Ranking minibinder variants against a bacterial SGNH hydrolase-type esterase

The surface this binder covers is made almost entirely of loops. One stretch presents a proline, an arginine and an asparagine side by side, while another offers alanines, a glycine and a methionine among polar and charged residues. The target is a bacterial SGNH hydrolase-type esterase domain-containing protein, and the binder is a helical miniprotein of 69 residues.

Target sequence: MFVPFQAKAEEKTQARHRTRRAYGEDRPRFNILPVLTLLCSFFCTPAWTASDQPRILALGDSLTAGYGLSQSEAFPAQLTRKLQDAKVTVNIVNAGVSGDTTSGALQRLDWLMDGPYDLAIIELGANDALRAVDPALTKQNLDRIVTKLKALGIPILLAGMKAPRNLGPNYALRFDRIFPDLAQKHSVHFYPFFLDGIAAKPAFNQADGMHPNAKGVAIIAERMVPFIINALGKEPQ

Starting binder sequence: MVEELLLKLAEKIENGDLGEEAEEIIEKLREYFAEQGMSFPEAFKKIREVMKKEGDEEMAWKIFEELLF

Co-folded model of the target and the binder:
Amino acid sequence: MFVPFQAKAEEKTQARHRTRRAYGEDRPRFNILPVLTLLCSFFCTPAWTASDQPRILALGDSLTAGYGLSQSEAFPAQLTRKLQDAKVTVNIVNAGVSGDTTSGALQRLDWLMDGPYDLAIIELGANDALRAVDPALTKQNLDRIVTKLKALGIPILLAGMKAPRNLGPNYALRFDRIFPDLAQKHSVHFYPFFLDGIAAKPAFNQADGMHPNAKGVAIIAERMVPFIINALGKEPQ
Amino acid sequence: MVEELLLKLAEKIENGDLGEEAEEIIEKLREYFAEQGMSFPEAFKKIREVMKKEGDEEMAWKIFEELLF
């Protein structure tokens, strides 16, 4: 009947390395103590240990959502297991939406801010390129996403993307430059190409030629492990 | 016409002859698919159809890789 699991927002003291653990947070950390029921509630509140696991937002499109895959085969789930193999336990929120553009992701960003994040992985832009969206608009949208996340104190790992070459070399050059340019401008962590090592390989892609299969996702996740560890500020082995 | 370019590129790939002539064929194919307004999945479907008729669906993936990069 009663559920004391309601972790209330805490205000100020959670300045740790999780800058937004906040910390507006925190009604419940006080004054339940004077009553036996309150003491029992504090004895039963596990939040102290669970909040030590980094919470990662995986903001992306079908490549994050796991189009054509089970949830356990999707990039966030596979990355979680690969990090655990490297002795880093995290909670990754899968915020992938199949077909999403940078404009779509920007529109939903505020709804995704449902609590503090220790890292945001941004994997977007492929659908912009497939729709021939002007790279200047794609860059502007990504710039606004990064700016909003930085304003919240959330560290960022930007995953780069390359345009398929069907729109000509000028489009491709303008598109491909977006990601290193924004990573430099904002001084964020950067993984140069999300599909590196798997693109266009039949062993690693579904029949549409564009979406990774489970084996392809496993390679992506494994390659990203050291970048995630670095972005979290963890010491590698 | 696109079929002829695909078959010639397939021959170049099979022979390991990826010099200047292969690059010209690749660019012509990219221009063709762009002029047709085809997405890369649509272009890949076309490439697979042509290569299936030739009994070499694996070559479709090799051609597609050249067009992507």
């Amino acid at each position: 009947m009663f559920v004391p699991f309601q972790a209330k927002a805490e205000e100020k003291t959670q300045a740790r390395h999780r800058t937004r653990r906040a910390y507006g947070e925190d009604r419940p950390r006080f004054n339940i103590l004077p009553v036996l029921t309150l003491l029992c509630s504090f004895f039963c509140t596990p939040a102290w240990t669970a909040s030590d696991q980094p919470r990662i937002l995986a903001l992306g499109d079908s490549l994050t959502a796991g189009y054509g895959l089970s949830q356990s085969e999707a990039f966030p789930a596979q990355l979680t297991r690969k990090l655990q193999d490297a002795k880093v336990t995290v909670n990754i929120v899968n915020a992938g939406v199949s077909g999403d553009t940078t404009s779509g992701a920007l529109q939903r960003l505020d709804w995704l801010m449902d609590g503090p994040y220790d890292l945001a992985i941004i994997e977007l832009g492929a659908n912009d390129a497939l729709r021939a969206v002007d790279p200047a608009l794609t860059k502007q949208n990504l710039d606004r996403i990064v700016t909003k996340l930085k304003a919240l104190g959330i560290p960022i790992l930007l995953a780069g993307m390359k345009a398929p070459r069907n729109l000509g070399p000028n489009y491709a050059l303008r598109f491909d430059r977006i990601f290193p340019d924004l990573a430099q401008k904002h001084s964020v962590h950067f993984y140069p190409f999300f599909l590196d090592g798997i693109a266009a390989k039949p062993a690693f892609n579904q029949a549409d030629g564009m979406h990774p299969n489970a084996k392809g996702v496993a390679i992506i996740a494994e390659r990203m492990v050291p970048f995630i560890i670095n972005a979290l500020g963890k010491e590698p082995q | 016409m696109v079929e002829e370019l695909l078959l010639k590129l397939a021959e170049k790939i099979e022979n390991g002859d990826l010099g200047e002539e292969a690059e010209e064929i690749i660019e012509k194919l990219r221009e063709y698919f762009a002029e047709q307004g085809m997405s890369f999945p649509e272009a890949f479907k076309k490439i697979r159809e042509v290569m299936k008729k030739e009994g070499d669906e694996e070559m479709a993936w090799k051609i597609f890789e050249e067009l992507l990069f």

Nothing here is measured: all structures and effects on binding are computed predictions. Each round edits the best design so far, called the template, and is compared with it. The starting binder is the first template.

Round 1. Problem: Judge the Phe40 to Gln variant: does binding to the target drop? Solution: Yes, predicted binding drops. In the template, Phe40 on the binder's third helix rests against target Pro164 and Asn166. The variant cannot be placed reliably, so its contacts are unknown. A polar amide is probably a poor substitute for a nonpolar ring against proline. The template stays.

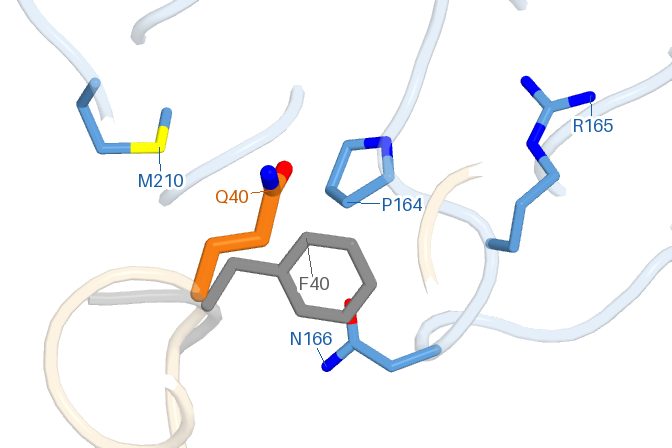
Phe40 to Gln, with the old side chain gray, the new one orange, and target Pro164, Arg165, Asn166 and Met210 blue. Here and below, any dashes link polar atoms that lie close in one sampled model; only those that persist from model to model count as bonds in the text.

Round 2. Problem: In what direction, if any, would Arg48 to Glu with Phe69 to Ile move binding? Solution: Downward, by prediction. Binder Arg48, on the third helix, hydrogen-bonds to the backbone of target Ala207, and the binder's last residue, Phe69, lies against target Ala199. No dependable arrangement emerges for the variant. Glutamate cannot donate that bond and isoleucine lacks the flat ring, so either edit could be responsible. Neither is kept.

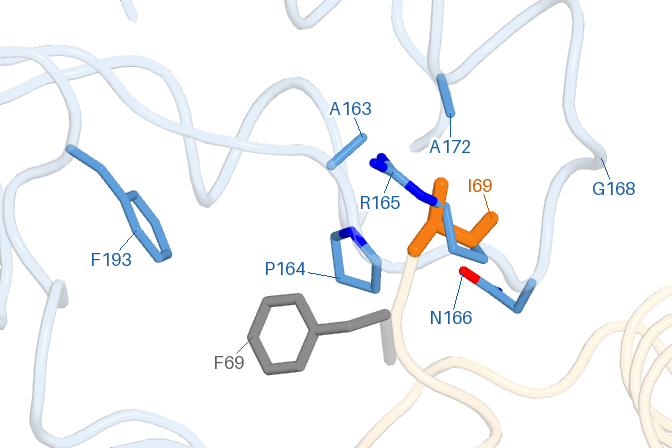
Phe69 to Ile, overlaid on the template's pose, with target Pro164, Arg165 and Phe193.

Round 3. Problem: Would you expect Glu65 to Gly to destabilise the complex? Solution: No, predicted stability stays about the same. Glu65, on the binder's fourth helix, touches target Ala200 and forms a salt bridge with target Lys201. Glycine has no side chain to make that bridge, which suggests it contributes little, although the variant's placement is uncertain. The template keeps Glu65.

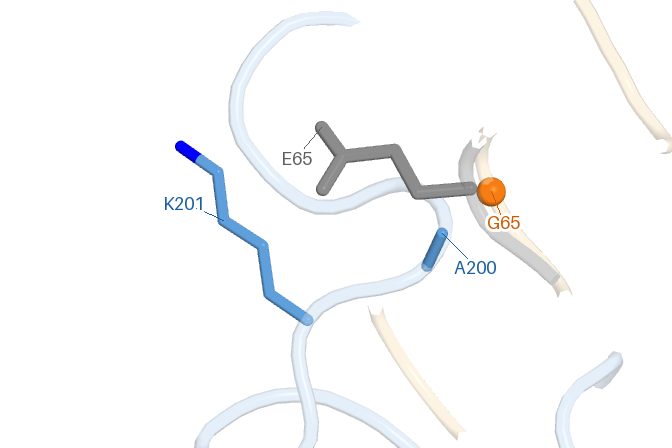
Glu65 to Gly beside target Ala200 and Lys201.

Round 4. Problem: Does Phe40 to Ser with Trp61 to Ile reduce the binder's affinity? Solution: Yes, modelled affinity decreases. Trp61, on the binder's fourth helix, spreads across target Ala200, Lys201, Pro202, Asn205 and Gly209, while Phe40 covers target Pro164 and Asn166. The variant has no trustworthy pose. Shrinking both aromatic side chains plausibly strips packing from both patches, though their shares cannot be separated. Both edits are dropped.

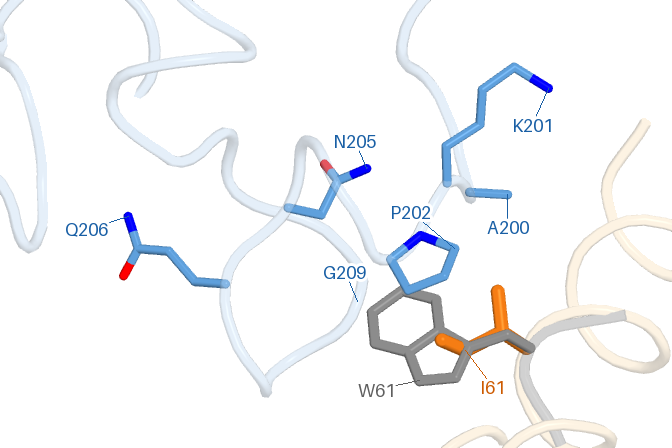
Trp61 to Ile, overlaid on the template's pose, with target Ala200, Lys201, Pro202, Asn205 and Gly209.

Round 5. Problem: Does Arg30 to Trp with Ala34 to Asp sacrifice binding strength? Solution: No, predicted strength improves. Both positions are on the binder's second helix. Arg30 lies against target Arg165, whereas Trp30 settles on target Asn166. Ala34 only grazes that asparagine, and Asp34 makes no lasting contact. Elsewhere, target Arg165 gains a salt bridge with binder Glu23 and a backbone hydrogen bond with binder Glu66. Removing a positive charge beside it may help, but the edits are not tested apart. Both enter the template.

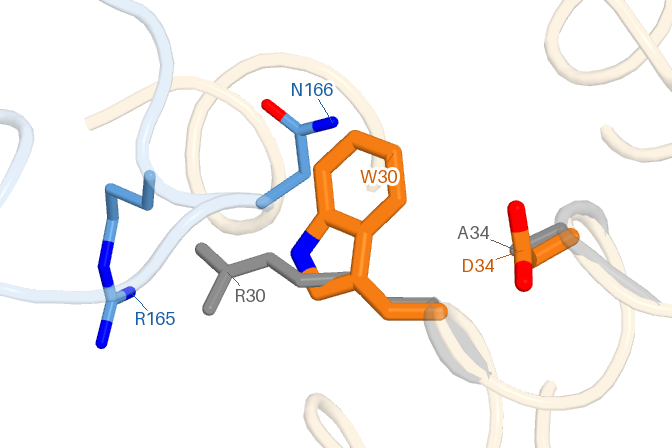
Arg30 to Trp and Ala34 to Asp, overlaid in the variant's pose, with target Arg165 and Asn166.

Round 6. Problem: Judge the Glu65 to Trp variant: does binding drop? Solution: Yes, computed binding drops. Glu65 now touches only target Ala200. Trp65 keeps that contact, adds target Ala199 and hydrogen-bonds to the backbone of target Gly209, while binder Glu66 gains a salt bridge with target Arg165. However, binder Pro41 leaves target Met210, binder Arg48 loses its bond to target Ala207, and binder Phe69 trades target Ala199 for Lys162. The bulky ring seems to win its contacts at the expense of others, and is not kept.

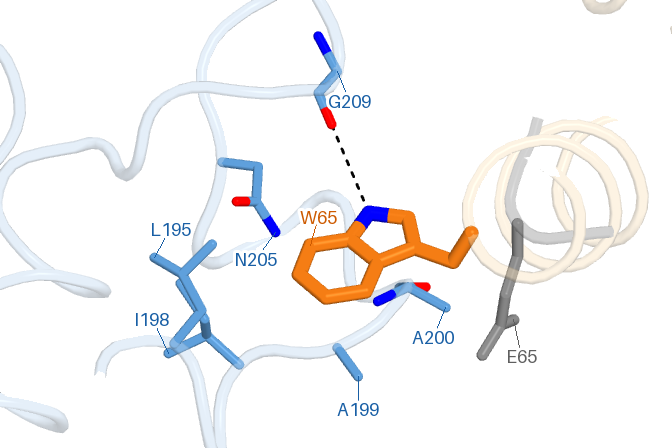
Glu65 to Trp among target Ala199, Ala200, Asn205 and Gly209.

Round 7. Problem: In what direction, if any, would Arg48 to Tyr with Leu68 to Gln move binding? Solution: Sharply downward, in the prediction. Arg48 bonds to the backbone of target Ala207, and Leu68, on the binder's fourth helix, shares a backbone-to-backbone hydrogen bond with target Arg165. The variant's position is unresolved. Tyrosine may not match arginine's reach, and glutamine may unsettle the packing that positions the helix end. The template is unchanged.

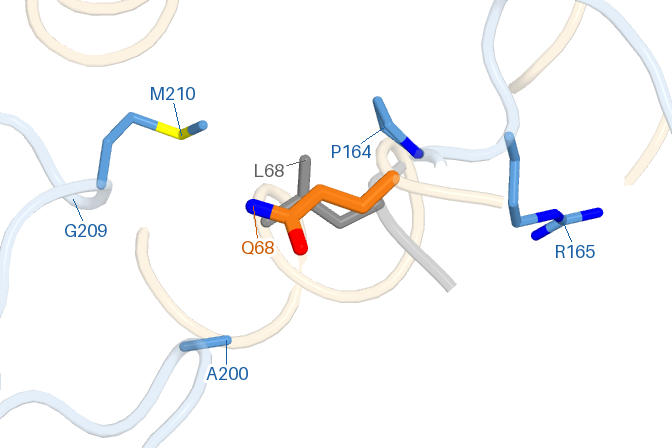
Leu68 to Gln, overlaid on the template's pose, with target Pro164, Arg165 and Met210.

Round 8. Problem: Would you expect Phe44 to Ser to destabilise the complex? Solution: Yes, the complex is predicted to be less stable. Phe44, on the binder's third helix, covers target Ala207, Asp208 and Gly209, and the serine variant finds no reliable fit. Alanine and glycine leave backbone accessible to a flat ring, and serine is probably too small and polar to cover it. Phe44 stays.

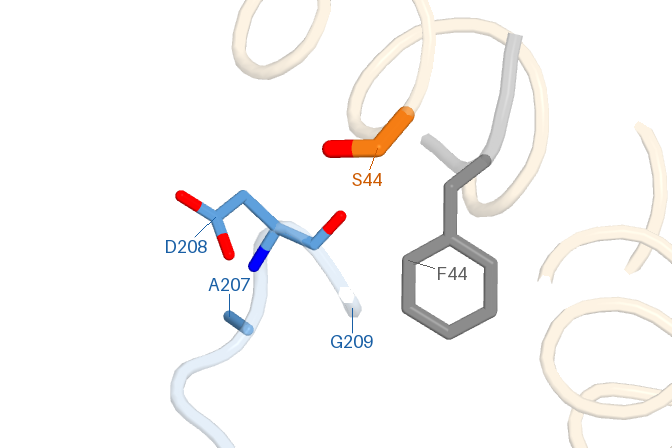
Phe44 to Ser facing target Ala207, Asp208 and Gly209.

Round 9. Problem: Does Phe40 to Leu with Trp61 to Tyr reduce affinity? Solution: Yes, predicted affinity falls steeply. In this template Phe40 meets target Leu130, Pro164, Asn166 and Met210, and Trp61 still covers the patch around target Pro202. The new contacts cannot be read with confidence. Both edits look conservative, yet each shrinks a well-packed side chain, and this round alone cannot tell which matters. Neither is carried forward.

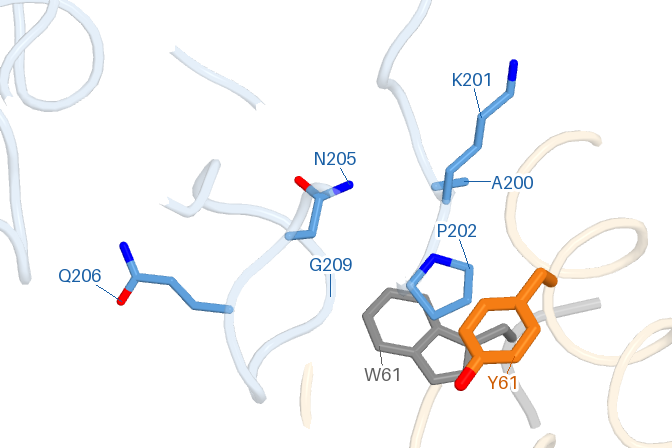
Trp61 to Tyr beside target Ala200, Lys201, Pro202, Asn205 and Gly209.

Round 10. Problem: Does Phe40 to Leu alone sacrifice binding strength? Solution: No, modelled strength is roughly preserved. Leu40 loses target Asn166 but retains target Leu130, Pro164 and Met210. Set beside the glutamine of round 1, this suggests that the position needs hydrophobic bulk more than an aromatic ring. With no clear gain, the template keeps Phe40.

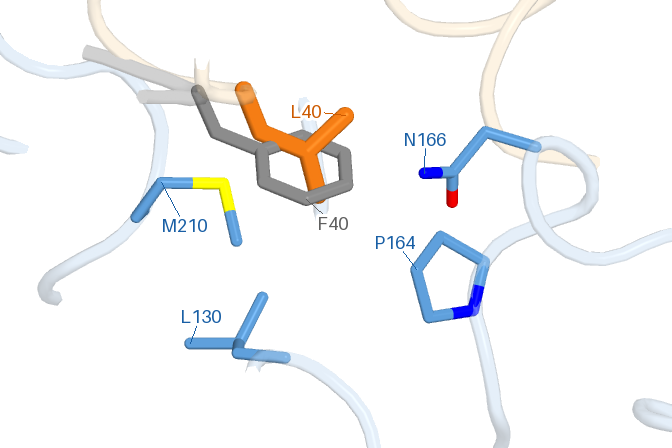
Phe40 to Leu among target Leu130, Pro164, Asn166 and Met210.

Round 11. Problem: Judge Trp61 to Tyr on its own: does binding drop? Solution: Yes, predicted binding drops a long way. Tryptophan reaches from target Ala200 and Pro202 across to Asn205 and Gly209, whereas the tyrosine variant has no settled placement. A single ring apparently cannot replace the broad indole. This edit is enough to account for round 9, and Trp61 remains.

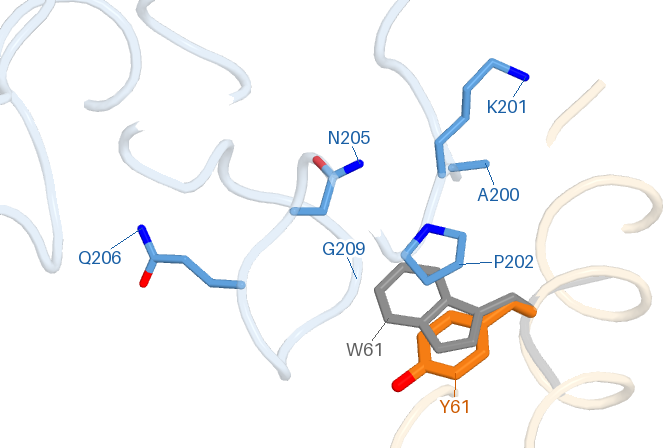
Trp61 to Tyr, overlaid on the template's pose, with target Ala200, Pro202, Asn205 and Gly209.

Round 12. Problem: In what direction, if any, would Glu66 to Val move binding? Solution: In no clear direction; computed binding stays about level. Glu66, on the binder's fourth helix, makes a backbone hydrogen bond to target Arg165, and Val66 does the same. A contact through the main chain can survive a change of side chain, which likely explains the tolerance. The template stays as it is.

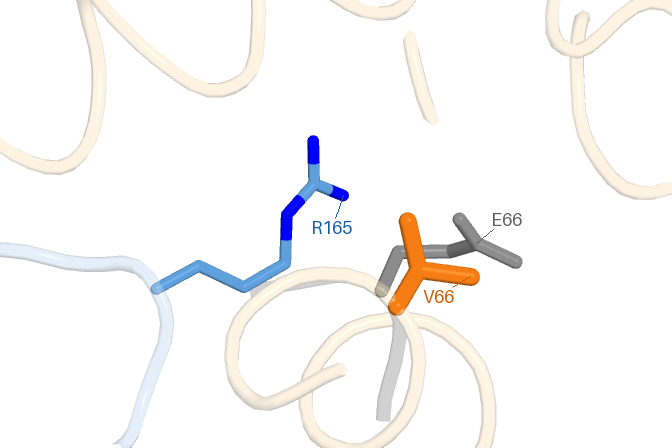
Glu66 to Val next to target Arg165.

Round 13. Problem: Would you expect Asp34 to Ala with Glu66 to Asp to destabilise the complex? Solution: No, the complex is predicted to be more stable. Binder position 34 has no steady target contact before or after, and Asp66 keeps the backbone bond to target Arg165. The binder shifts on the target, but these contacts do not explain the gain, and neither edit can be credited alone. Both join the template, returning position 34 to its starting residue.

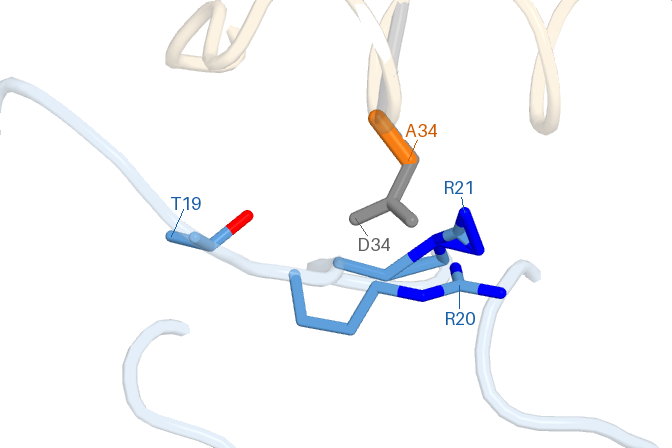
Asp34 to Ala, overlaid in the variant's pose, with target Thr19, Arg20 and Arg21.

Round 14. Problem: Does Phe40 to Leu with Phe69 to Tyr reduce affinity? Solution: Yes, modelled affinity decreases greatly. Leu40 again gives up target Asn166. Phe69 now rests on target Phe193 and Ala199 and makes a backbone hydrogen bond to target Arg165. Tyr69 keeps that packing and adds target Lys162, but the bond is lost and the binder moves. Round 10 casts suspicion on the tyrosine, although leucine is tolerated there in a different template. Neither edit is kept.

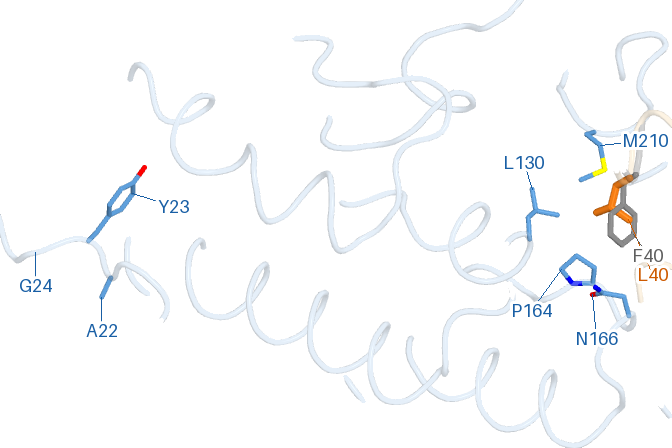
Phe40 to Leu with target Tyr23, Leu130, Pro164, Asn166 and Met210.

Round 15. Problem: Does Phe69 to Glu sacrifice binding strength? Solution: Yes, much of the predicted strength is lost. The phenyl ring has nonpolar partners in target Phe193 and Ala199, and without it the binder cannot be positioned with confidence. A carboxylate is costly to remove from water and probably gains little from such neighbours. Phe69 is retained.

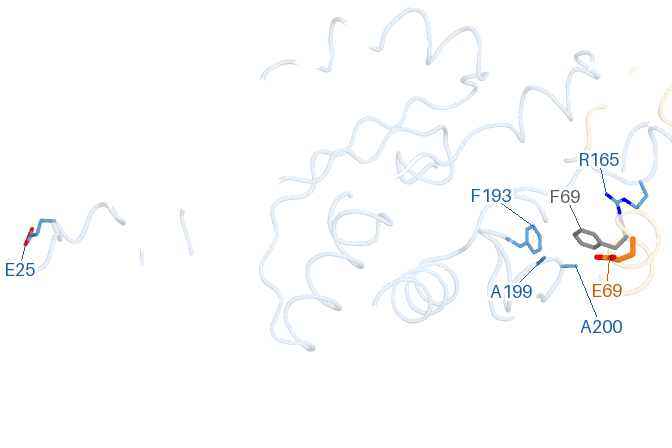
Phe69 to Glu near target Arg165, Phe193 and Ala199.

Round 16. Problem: Judge the Leu67 to Phe variant: does binding drop? Solution: Yes, computed binding drops sharply. Leu67, on the binder's fourth helix, only brushes target Arg165, and the variant yields no dependable pose. So light a contact does not explain the loss; the larger ring may disturb the binder's own packing. The template keeps Leu67.

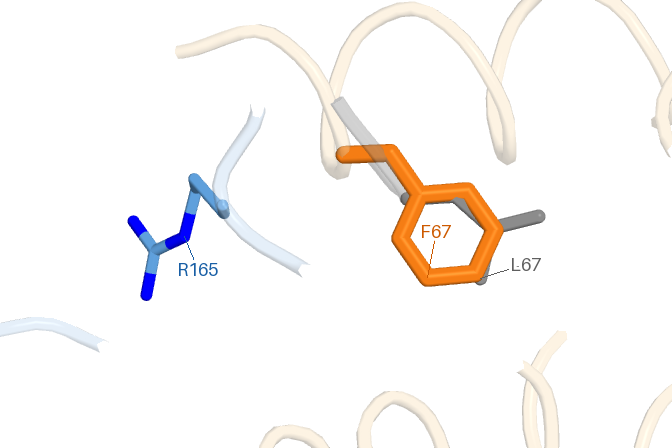
Leu67 to Phe beside target Arg165.

Round 17. Problem: In what direction, if any, would Phe64 to Trp move binding? Solution: Upward, by prediction. Phe64, on the binder's fourth helix, sits against target Gly209 and Met210. Trp64 keeps both contacts and adds a hydrogen bond to that glycine's backbone. As the pose adjusts, binder Ile26 replaces Trp30 against target Arg165, and binder Leu68 comes off target Pro164. The gain plausibly comes from the indole NH, a donor that phenylalanine lacks. The edit is kept.

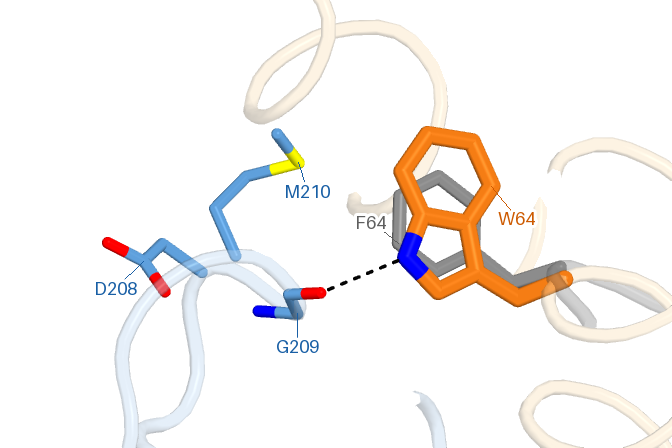
Phe64 to Trp facing target Asp208, Gly209 and Met210.

The round 17 variant is the best of the series. It differs from the start by Arg30 to Trp, Phe64 to Trp and Glu66 to Asp, ranks far above it in predicted binding, and has a confidently modelled interface.

Final binder sequence: MVEELLLKLAEKIENGDLGEEAEEIIEKLWEYFAEQGMSFPEAFKKIREVMKKEGDEEMAWKIWEDLLF

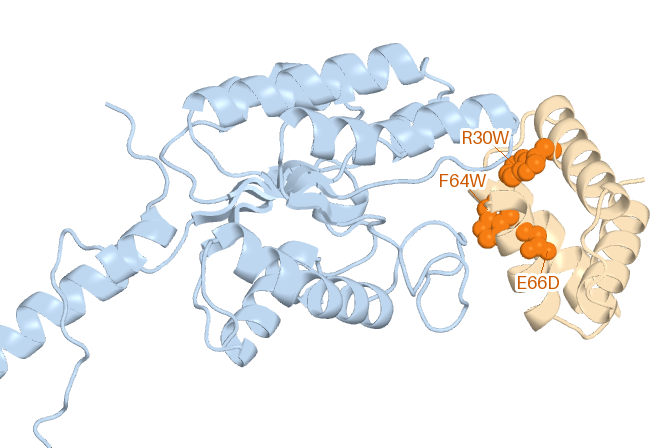
The whole final complex, with the target pale blue, the binder pale orange and the side chains that differ from the start as orange spheres.

What does this target want from a binder? The predictions favor broad, mostly aromatic side chains laid over its loops. Binder Trp61 covers the patch around target Pro202, binder Phe44 covers target Ala207 to Gly209, and binder Phe69 meets target Phe193 and Ala199. Binder position 40 needs a hydrophobic residue against target Leu130, Pro164 and Met210: phenylalanine serves, and leucine is tolerated as a lone edit. At binder position 64, tryptophan is preferred, offering both packing and a hydrogen bond.

Polar contacts surround this packing. In the favored design, target Arg165 receives a salt bridge from binder Glu23 and backbone hydrogen bonds from binder Asp66 and Leu68, while binder Arg48 bonds to the backbone of target Ala207. Binder Trp30, against target Asn166, and binder Asp66 each arrive in a paired edit, so their individual worth is uncertain.

The predictions weigh against polar replacements at binder positions 40 and 44, a negative charge at 69, smaller side chains at 61, and bulky rings at 65 or 67. Replacing binder Arg48 or Leu68, or putting tyrosine at 69, also looks risky, though that evidence comes only from paired edits.